Designing a minibinder against a histidine triad nucleotide-binding protein

The target is a histidine triad nucleotide-binding protein from a Chloroflexota bacterium.

Target sequence: MFSYDEENIFAKIINGEIPADTVYEDDDFICFRDIAPQAPVHLLIIPKHHKVPSIAAIEKDDAQWIGQMMVRASAVAKEQGLNETGYRLVFNCGSGGGQTVFHLHLHIIGGEQLSGSMV

Starting binder: MDFDELLREAVRAGAWTVVLMFRNEDGSVETYSFDLDDVDVEELREIVEESVPELIRERRERGRVGVIVIRLADGRAIYFYYDEGEFTFEVVRF

Structure prediction before any mutation:
Amino acid sequence: MFSYDEENIFAKIINGEIPADTVYEDDDFICFRDIAPQAPVHLLIIPKHHKVPSIAAIEKDDAQWIGQMMVRASAVAKEQGLNETGYRLVFNCGSGGGQTVFHLHLHIIGGEQLSGSMV
Amino acid sequence: MDFDELLREAVRAGAWTVVLMFRNEDGSVETYSFDLDDVDVEELREIVEESVPELIRERRERGRVGVIVIRLADGRAIYFYYDEGEFTFEVVRF
């Protein structure tokens, strides 16, 4: 079972304790560049006010802001020019899915031809 | 994972890039990066225990919030920063 760690690094980025290369921010979401990008554009979008550790932990009451997160991710991808070549949106879940920070985050990956292999 | 094991893993994985990020008073973030060539465990230890903490401390005294990140060849990153006055690190793969 996933629990939310109040001291996770993304919480510290939201609070301004750790700097990040921010490309978009509003009252609800912040989007910043991955520090170890795996494509020419590799961004992370995270909620600022919802302490949800993983996609596995979302509930019915989260549906509206999750939907807003998807709309914002689509808008950021468009602003980054990713509609031209395509992109991938990825949630990792748990250690087996490669998740190491337990604050919900969505990867936006693109800017080049991505491999046809999902793993 | 204790610190000594982390350093040995970083050397084994190839600690290839150091990224320094500092937030200015106006909110902008400055980023600098450079590669590490042929660093052994003792050299990496000196960097992370002496050079990194001092650089971040000096910037904090001038009001700049900082983080130093060592990007590993295997896609992991080690974040070094001050948390409530204590220098700490965290291994991530976003």
């Amino acid at each position: 079972m996933f629990s939310y760690d109040e001291e996770n690094i993304f919480a510290k980025i939201i609070n301004g304790e750790i700097p990040a290369d921010t490309v978009y921010e509003d009252d609800d979401f912040i989007c910043f560049r991955d520090i170890a990008p795996q494509a020419p554009v590799h961004l992370l979008i995270i909620p600022k006010h919802h302490k949800v550790p993983s996609i596995a932990a979302i509930e019915k009451d989260d549906a509206q802001w999750i939907g807003q997160m998807m709309v914002r991710a689509s808008a950021v991808a468009k602003e980054q020019g990713l509609n031209e070549t395509g992109y991938r949106l990825v949630f990792n879940c748990g250690s087996g899915g490669g998740q190491t920070v337990f604050h919900l985050h969505l990867h936006i990956i693109g800017g080049e031809q991505l491999s046809g292999s999902m793993v | 994972m204790d610190f000594d094991e982390l350093l040995r893993e970083a050397v084994r994985a190839g600690a290839w890039t150091v990224v320094l990020m500092f937030r200015n008073e106006d909110g902008s973030v400055e980023t600098y990066s450079f590669d590490l060539d042929d660093v052994d465990v003792e050299e990496l230890r000196e960097i992370v225990e002496e050079s990194v903490p001092e650089l971040i401390r000096e910037r904090r005294e001038r009001g700049r919030v900082g983080v130093i990140v060592i990007r590993l060849a295997d896609g992991r990153a080690i974040y070094f920063y001050y948390d409530e006055g204590e220098f700490t690190f965290e291994v991530v793969r976003f």

All structures and binding changes described here come from computational prediction, and none has been measured.

Round 1 makes the edit W16Y, for a predicted gain. The position lies in the binder's first strand, and neither ring makes steady contact with the target. The binder's R23 does settle against target P19, but the contacts leave the link to the edit unexplained. The Y16 design becomes the parent.

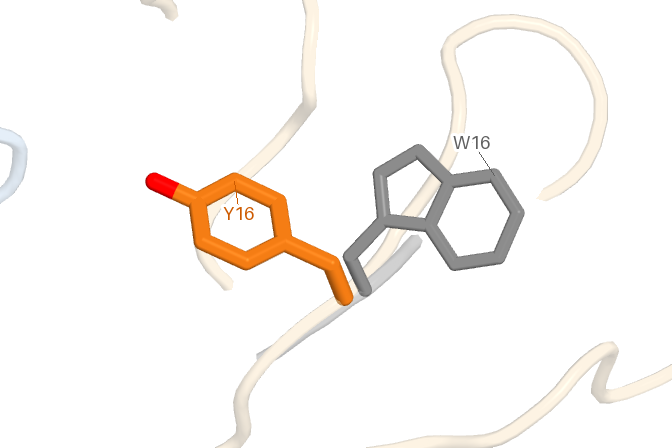
W16Y has no target residue near enough to draw; close-ups show old side chains in gray, new ones in orange and target residues in blue. The close-ups each come from a single predicted structure, whose polar contacts are dashed; the description keeps to bonds found in a majority of the models.

In round 2, F22Y+V67L+R71L+Y79W is predicted to weaken binding. L67 covers target I18 and P19 as valine did, Y22 stays marginal, and the larger W79 extends to target I13. L71 rests on target A36 but cannot form arginine's hydrogen bond to the I35 backbone, and the binder's Y81 loses its bond to target K12. These polar losses may outweigh the added packing. The parent stays.

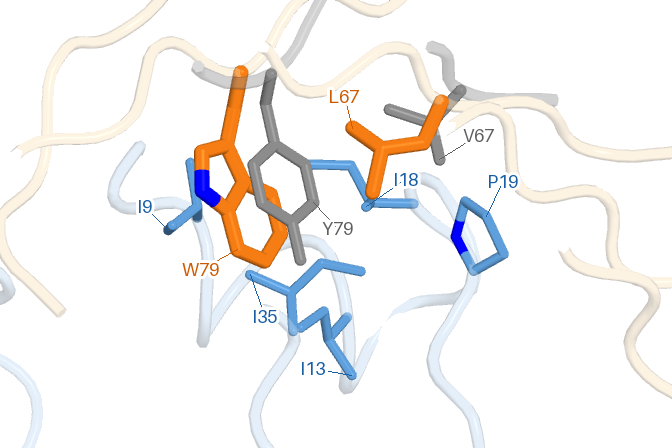
Y79W and V67L, with target I9, I13, I18, P19 and I35.

Round 3, M21L+F22I+V67L+R93Y, brings a large predicted loss and is discarded. In the parent, M21 and V67 together cover the target loop from I18 to D21, while R93 makes a backbone hydrogen bond to target T100. The variant cannot be placed reliably on the target, so there are no new contacts to interpret.

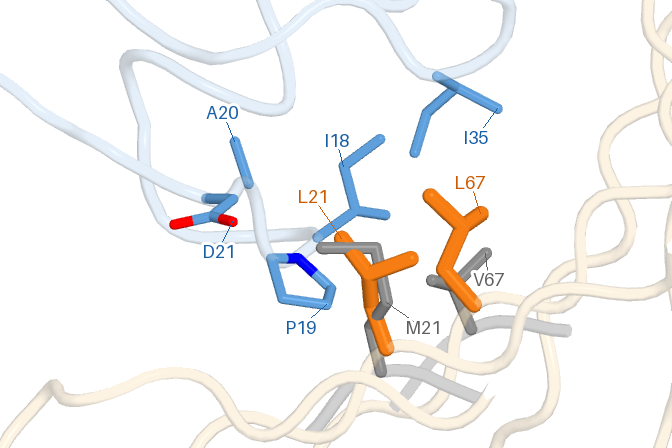
M21L and V67L, with target I18 through D21 and I35.

Round 4 tries D83K alone, and predicted binding is reduced. In the binder's fourth strand, D83 forms a salt bridge with target K12 while lying near the acidic E7 and E17. Lysine pairs with E7 but now faces a like charge in K12. On this mixed patch, reversing the charge seems to exchange one conflict for another, and the parent keeps aspartate.

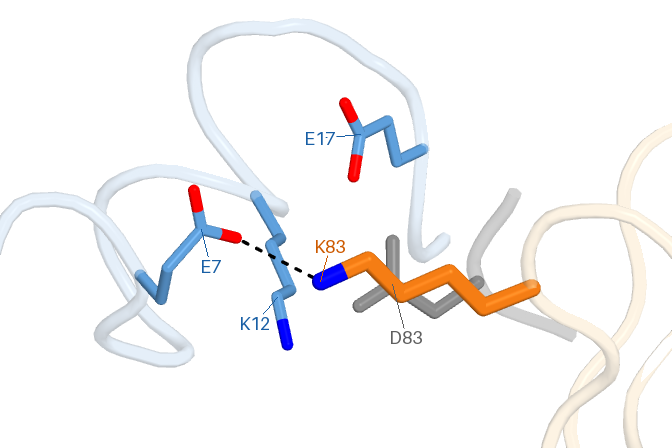
D83K, with target E7, K12 and E17.

Y81W, in round 5, is predicted to be deleterious. Both rings lie against target K12 and I18, but tyrosine hydrogen-bonds to K12, whereas tryptophan bonds to E17. The binder's nearby D83 also loses its salt bridge to K12. Giving up these polar links to the lysine may be the cost in this setting. The edit is not kept.

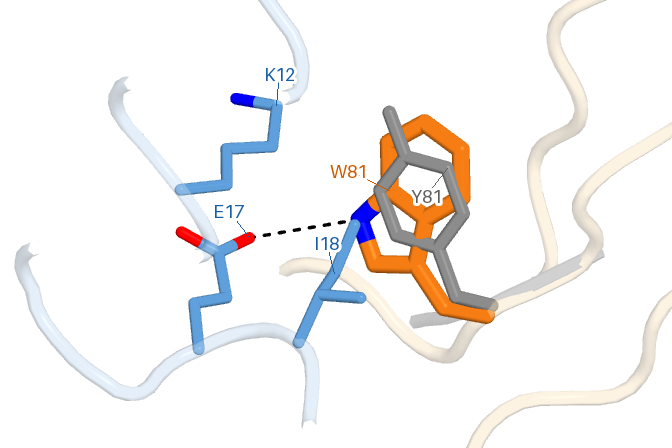
Y81W, with target K12, E17 and I18.

With V19W+R23F+R76M+Y81A in round 6, predicted binding falls sharply. No dependable complex emerges, and the parent stands. Alanine removes the ring that covered target K12 and I18, while tryptophan adds considerable bulk near target I35 and phenylalanine replaces the arginine on P19. Any of these could contribute.

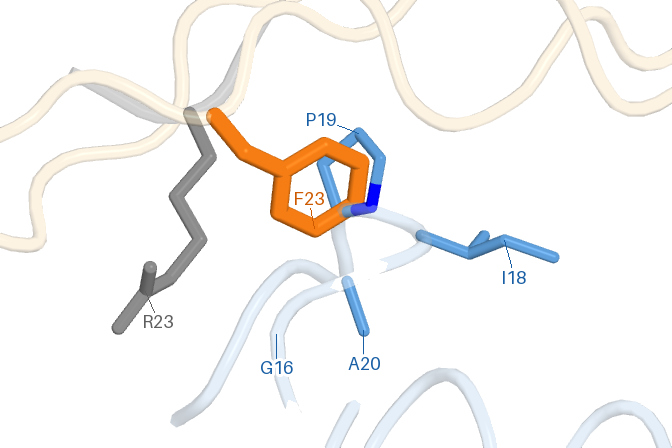
R23F, with the variant laid onto the earlier design's pose beside target G16, I18, P19 and A20.

Round 7 tests A77Q, which gives a predicted loss. Alanine in the fourth strand only grazes target I35; glutamine reaches far enough to hydrogen-bond to D34 and rest on A36. However, the binder's V92 shifts from target I9 to V101, and its F94 leaves I35. The new bond may come at the expense of packing elsewhere in this parent, which is retained.

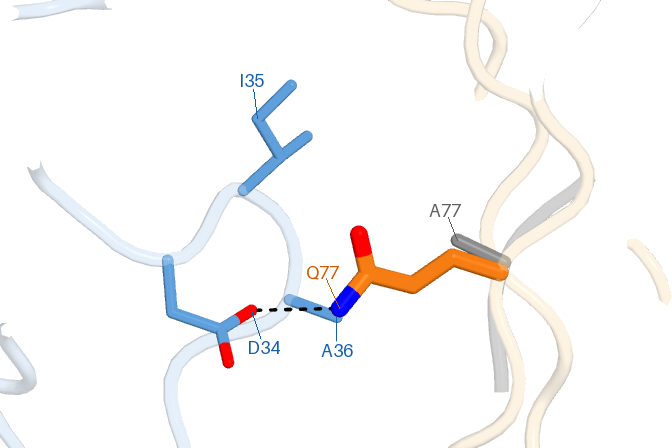
A77Q, with target D34, I35 and A36.

Round 8 combines R71A+Y81W and is predicted to strengthen binding. In the third strand, A71 gives up arginine's hydrogen bond to the target I35 backbone and sits directly against I35 and A36. The binder's V19 and M21 also close on I35, as Y79 and F94 leave it, and W81 covers target K12 and I18. Since Y81W alone was unfavorable on the same parent, R71A makes the difference here, perhaps by letting the sheet approach the target loop more closely. Both edits are carried forward.

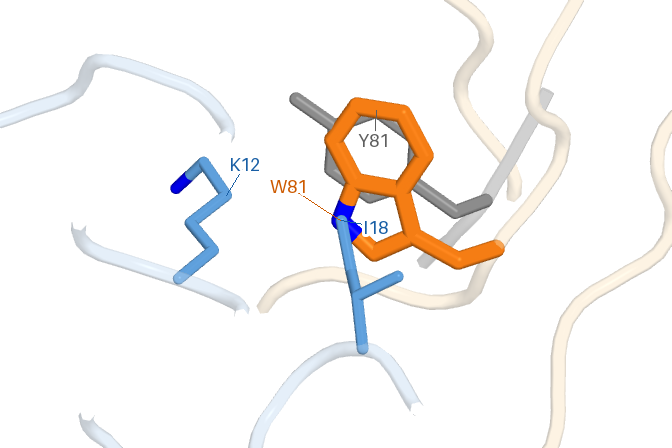
Y81W, with target K12 and I18.

R23K+A71L+A77S+Y79K follows in round 9 and is predicted to be strongly deleterious. The binder's position becomes uncertain, so any explanation rests on the parent, which remains in place. Lysine at 79 would bring charge to where a ring covered the hydrophobic target I9 and I18, and leucine at 71 could crowd I35 and A36.

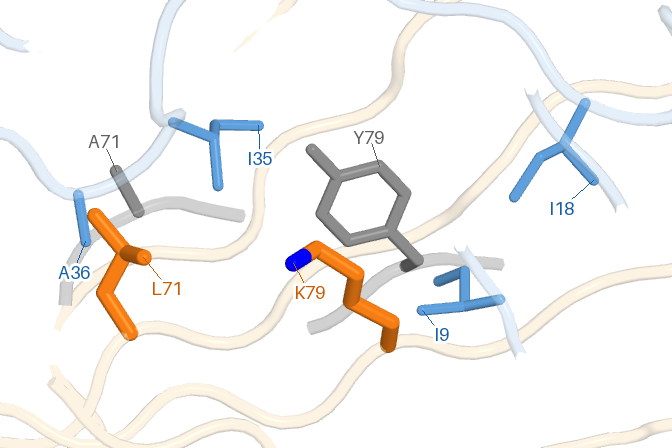
Y79K and A71L, with target I9, I18, I35 and A36.

In round 10, F22T+V65A+Y79F+F94R produces a large predicted loss, again without a trustworthy binding mode, and is dropped. The parent's C-terminal F94 nestles among target I9, F10, D34, L44 and V101. Arginine is a poor match for that mostly nonpolar pocket and is the likeliest cause, although the other edits are not tested separately.

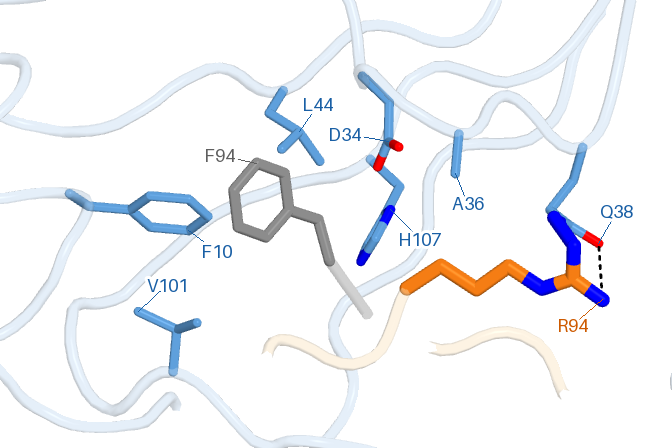
F94R, with target F10, D34, A36, Q38, L44, V101 and H107.

Round 11 makes the single edit I78V, and predicted binding is greatly reduced. Neither residue at this fourth-strand position touches the target steadily, and the only contact lost is between binder M21 and target D21. That hardly explains so large an effect. Isoleucine may support the binder's own fold, and it stays.

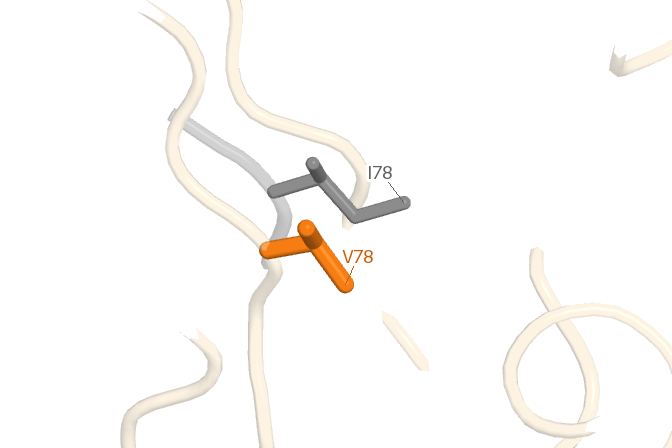
I78V, with no target residue close enough to draw.

Round 12, V69I+R76Q+A77L+F94W, is predicted to weaken binding substantially. W94 hydrogen-bonds to target D34 and reaches I13 and F32, but loses phenylalanine's contacts with I9 and V101. I69 remains on target I35 and L77 joins it, while the binder's A71 comes away from both I35 and A36; Q76 makes no lasting contact. The extra bulk may be unseating the sheet. The parent is unchanged.

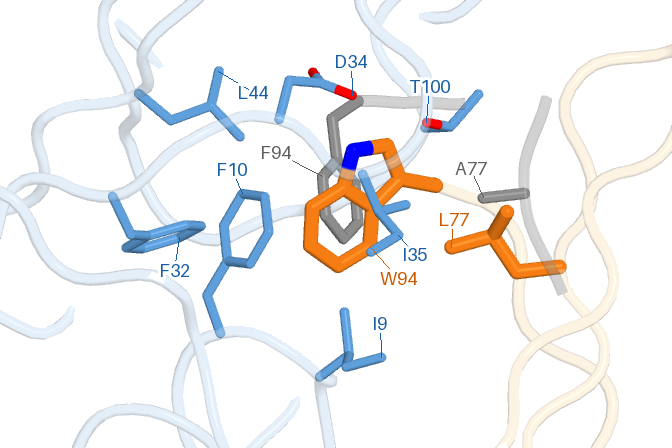
F94W and A77L, with target I9, F10, F32, D34, I35, L44 and T100.

For V69I+E90M in round 13, the result is a large predicted loss. I69 packs against target I35 as valine did, but the binder's M21 and A71 both lose that residue, and M21 also leaves target D21. In the fifth strand, M90 only brushes target E7, I9 and K12, removing a negative charge near the lysine. This pair alone cannot show which edit matters, and neither is kept.

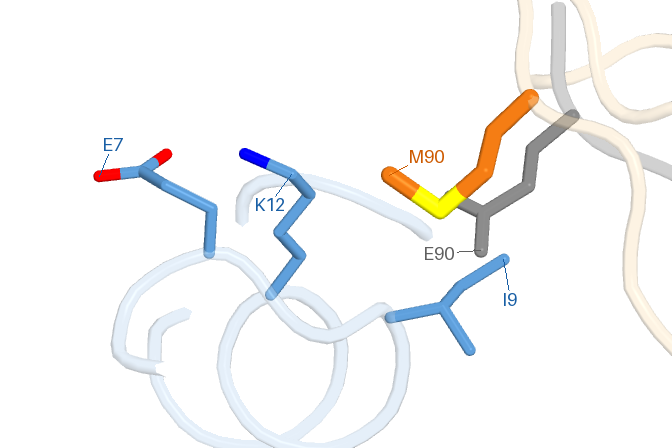
E90M, with target E7, I9 and K12.

Round 14 introduces R76L+F94M, and predicted binding drops steeply. Position 76 barely reaches target A36 with either side chain. M94 stays against target D34 and makes a backbone hydrogen bond to H107, but loses I9, F10, L44 and V101. A flexible hydrophobic chain apparently cannot fill this pocket as the phenyl ring does. The parent keeps both residues.

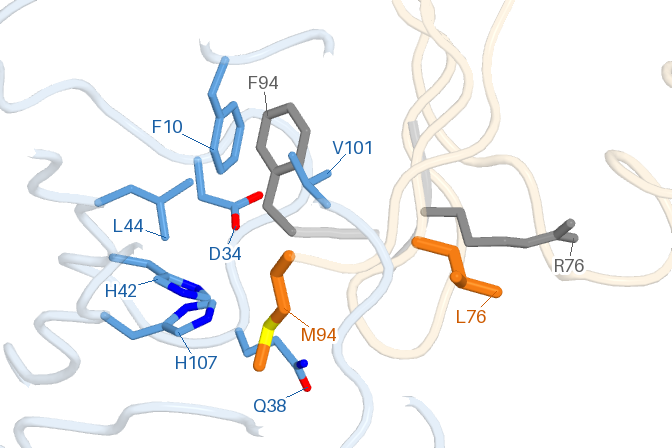
F94M and R76L, with target F10, D34, Q38, H42, L44, V101 and H107.

V19I+R23A+A71V+W81D, in round 15, is also predicted to be strongly deleterious. A23 no longer reaches target G16 and P19, and D81 gives up the ring's packing on K12 and I18. I19 holds on to target I35, but V71 contacts only A36. Uncovering much of the target's G16 to P19 loop probably contributes, and the variant is set aside.

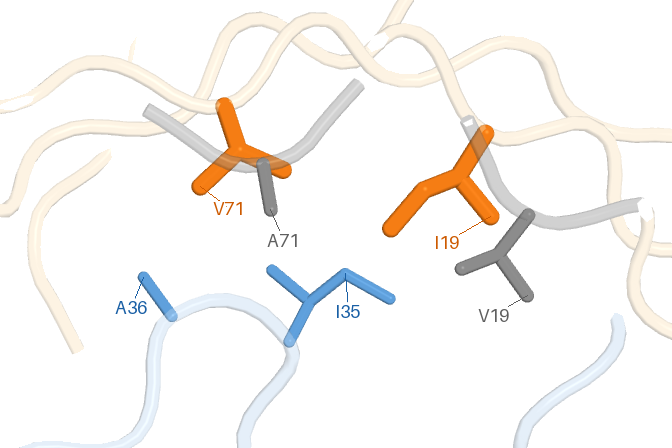
A71V and V19I, with target I35 and A36.

Round 16 brings together T31R+L72M+A77Q+D83K, and predicted binding is improved. In the second strand, R31 forms a salt bridge with target D21, which threonine scarcely reached. Q77 hydrogen-bonds to target D34 and lies on I35 and A36, while M72 has no steady contact. K83 pairs with target E7 and packs on E17, and the binder's E90 takes over the bridge to target K12.

A77Q and D83K were each unfavorable alone on an earlier parent. Here K12 has an acidic partner, which may make K83 easier to accommodate, but no single edit can be credited. The whole set passes into the new parent.

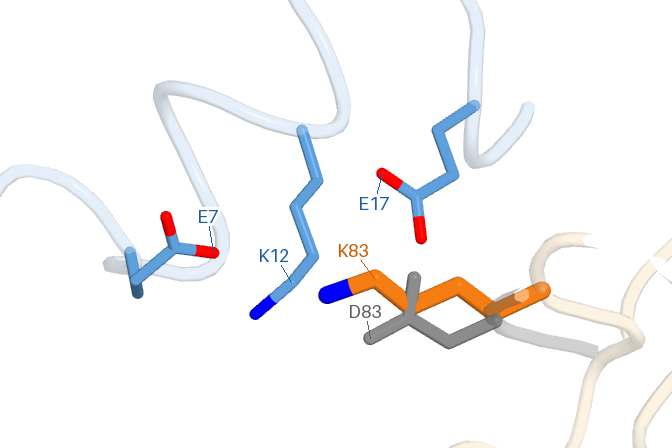
D83K, with target E7, K12 and E17.

In round 17, M21L+V69I leaves predicted binding essentially unchanged. L21 keeps methionine's contacts with target P19, A20 and D21 but no longer reaches I35, which I69 still covers. The binder's V29 slips off target A20. These conservative hydrophobic swaps seem tolerated here, but the parent stays.

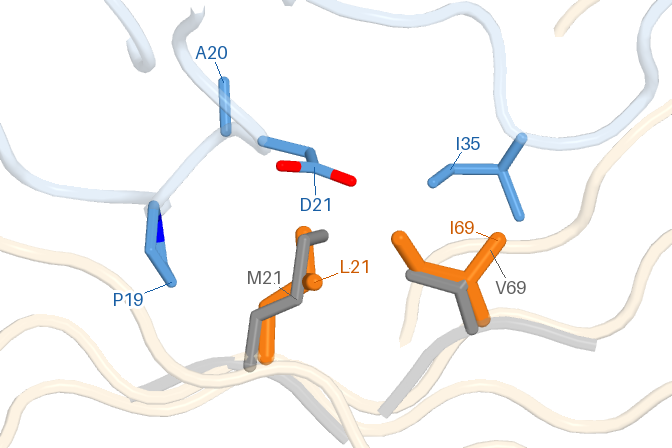
M21L and V69I, with target P19, A20, D21 and I35.

Round 18 tries R31L+V65T+V69I+Y79W, for a predicted loss. L31 touches target D21 but cannot pair with its charge. T65 gains target I18, W79 adds I13 and I69 stays on I35, yet the binder's V67 loses I18 and its A71 loses I35. The missing salt bridge and displaced packing are plausible causes, despite a new bridge from binder K83 to target E17. None of the edits is adopted.

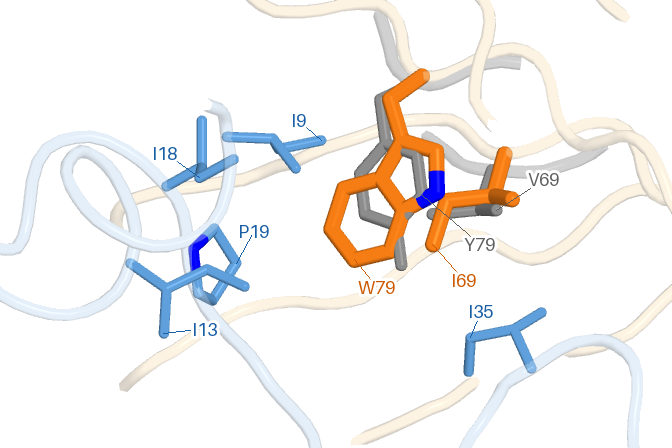
Y79W and V69I, with target I9, I13, I18, P19 and I35.

M21L on its own, in round 19, is predicted to be neutral. Leucine again covers target P19 through D21 and falls short of I35, so that contact appears dispensable. Comparison with round 17 suggests that V69I also matters little on this parent, which keeps its methionine.

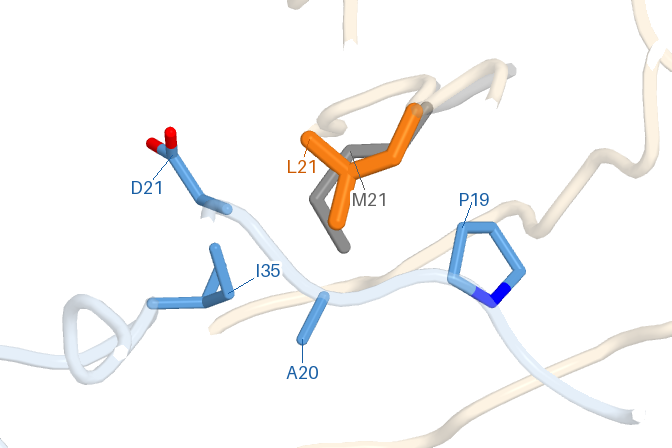
M21L, with target P19, A20, D21 and I35.

The best design overall comes from round 16 and carries W16Y+T31R+R71A+L72M+A77Q+Y81W+D83K. It shows a large predicted gain over the start, with a confidently modelled interface.

Final binder: MDFDELLREAVRAGAYTVVLMFRNEDGSVERYSFDLDDVDVEELREIVEESVPELIRERRERGRVGVIVIAMADGRQIYFWYKEGEFTFEVVRF

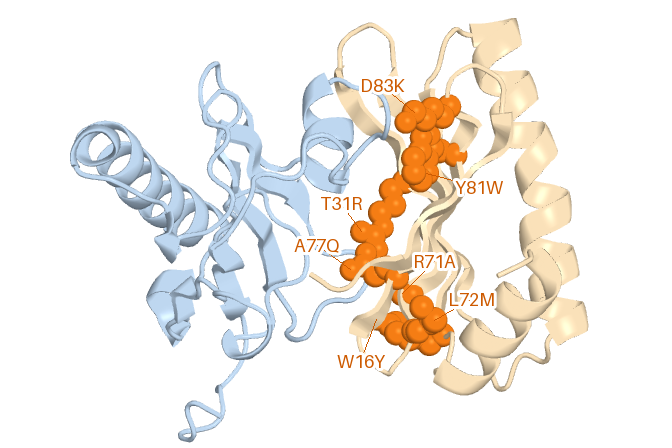
The final complex, with the target in pale blue, the binder in pale orange and side chains that differ from the start as orange spheres.

For this target, the predictions favor a close-fitting hydrophobic sheet with polar partners around its edge. The binder's F94 fills the pocket at target I9, F10, L44 and V101, and every variant replacing it has a large predicted loss, though always alongside other edits. Y79 and an aromatic ring at 81 cover target I9, K12 and I18. Binder V67 and methionine or leucine at 21 cover the loop from target I18 to D21, with R23 bonding to the G16 backbone. Around target I35 and A36, compact side chains suit the binder: V19, valine or isoleucine at 69, and especially A71.

At the edge, the favored combination pairs binder R31 with target D21, Q77 with D34, K83 with E7 and E90 with K12. It is best treated as a set, since an added hydrogen bond or salt bridge alone need not improve predicted binding. The predictions argue against bulk at binder position 71, charged or tiny replacements for the rings at 79, 81 and 94, and shortening I78, even though it makes no steady contact with the target.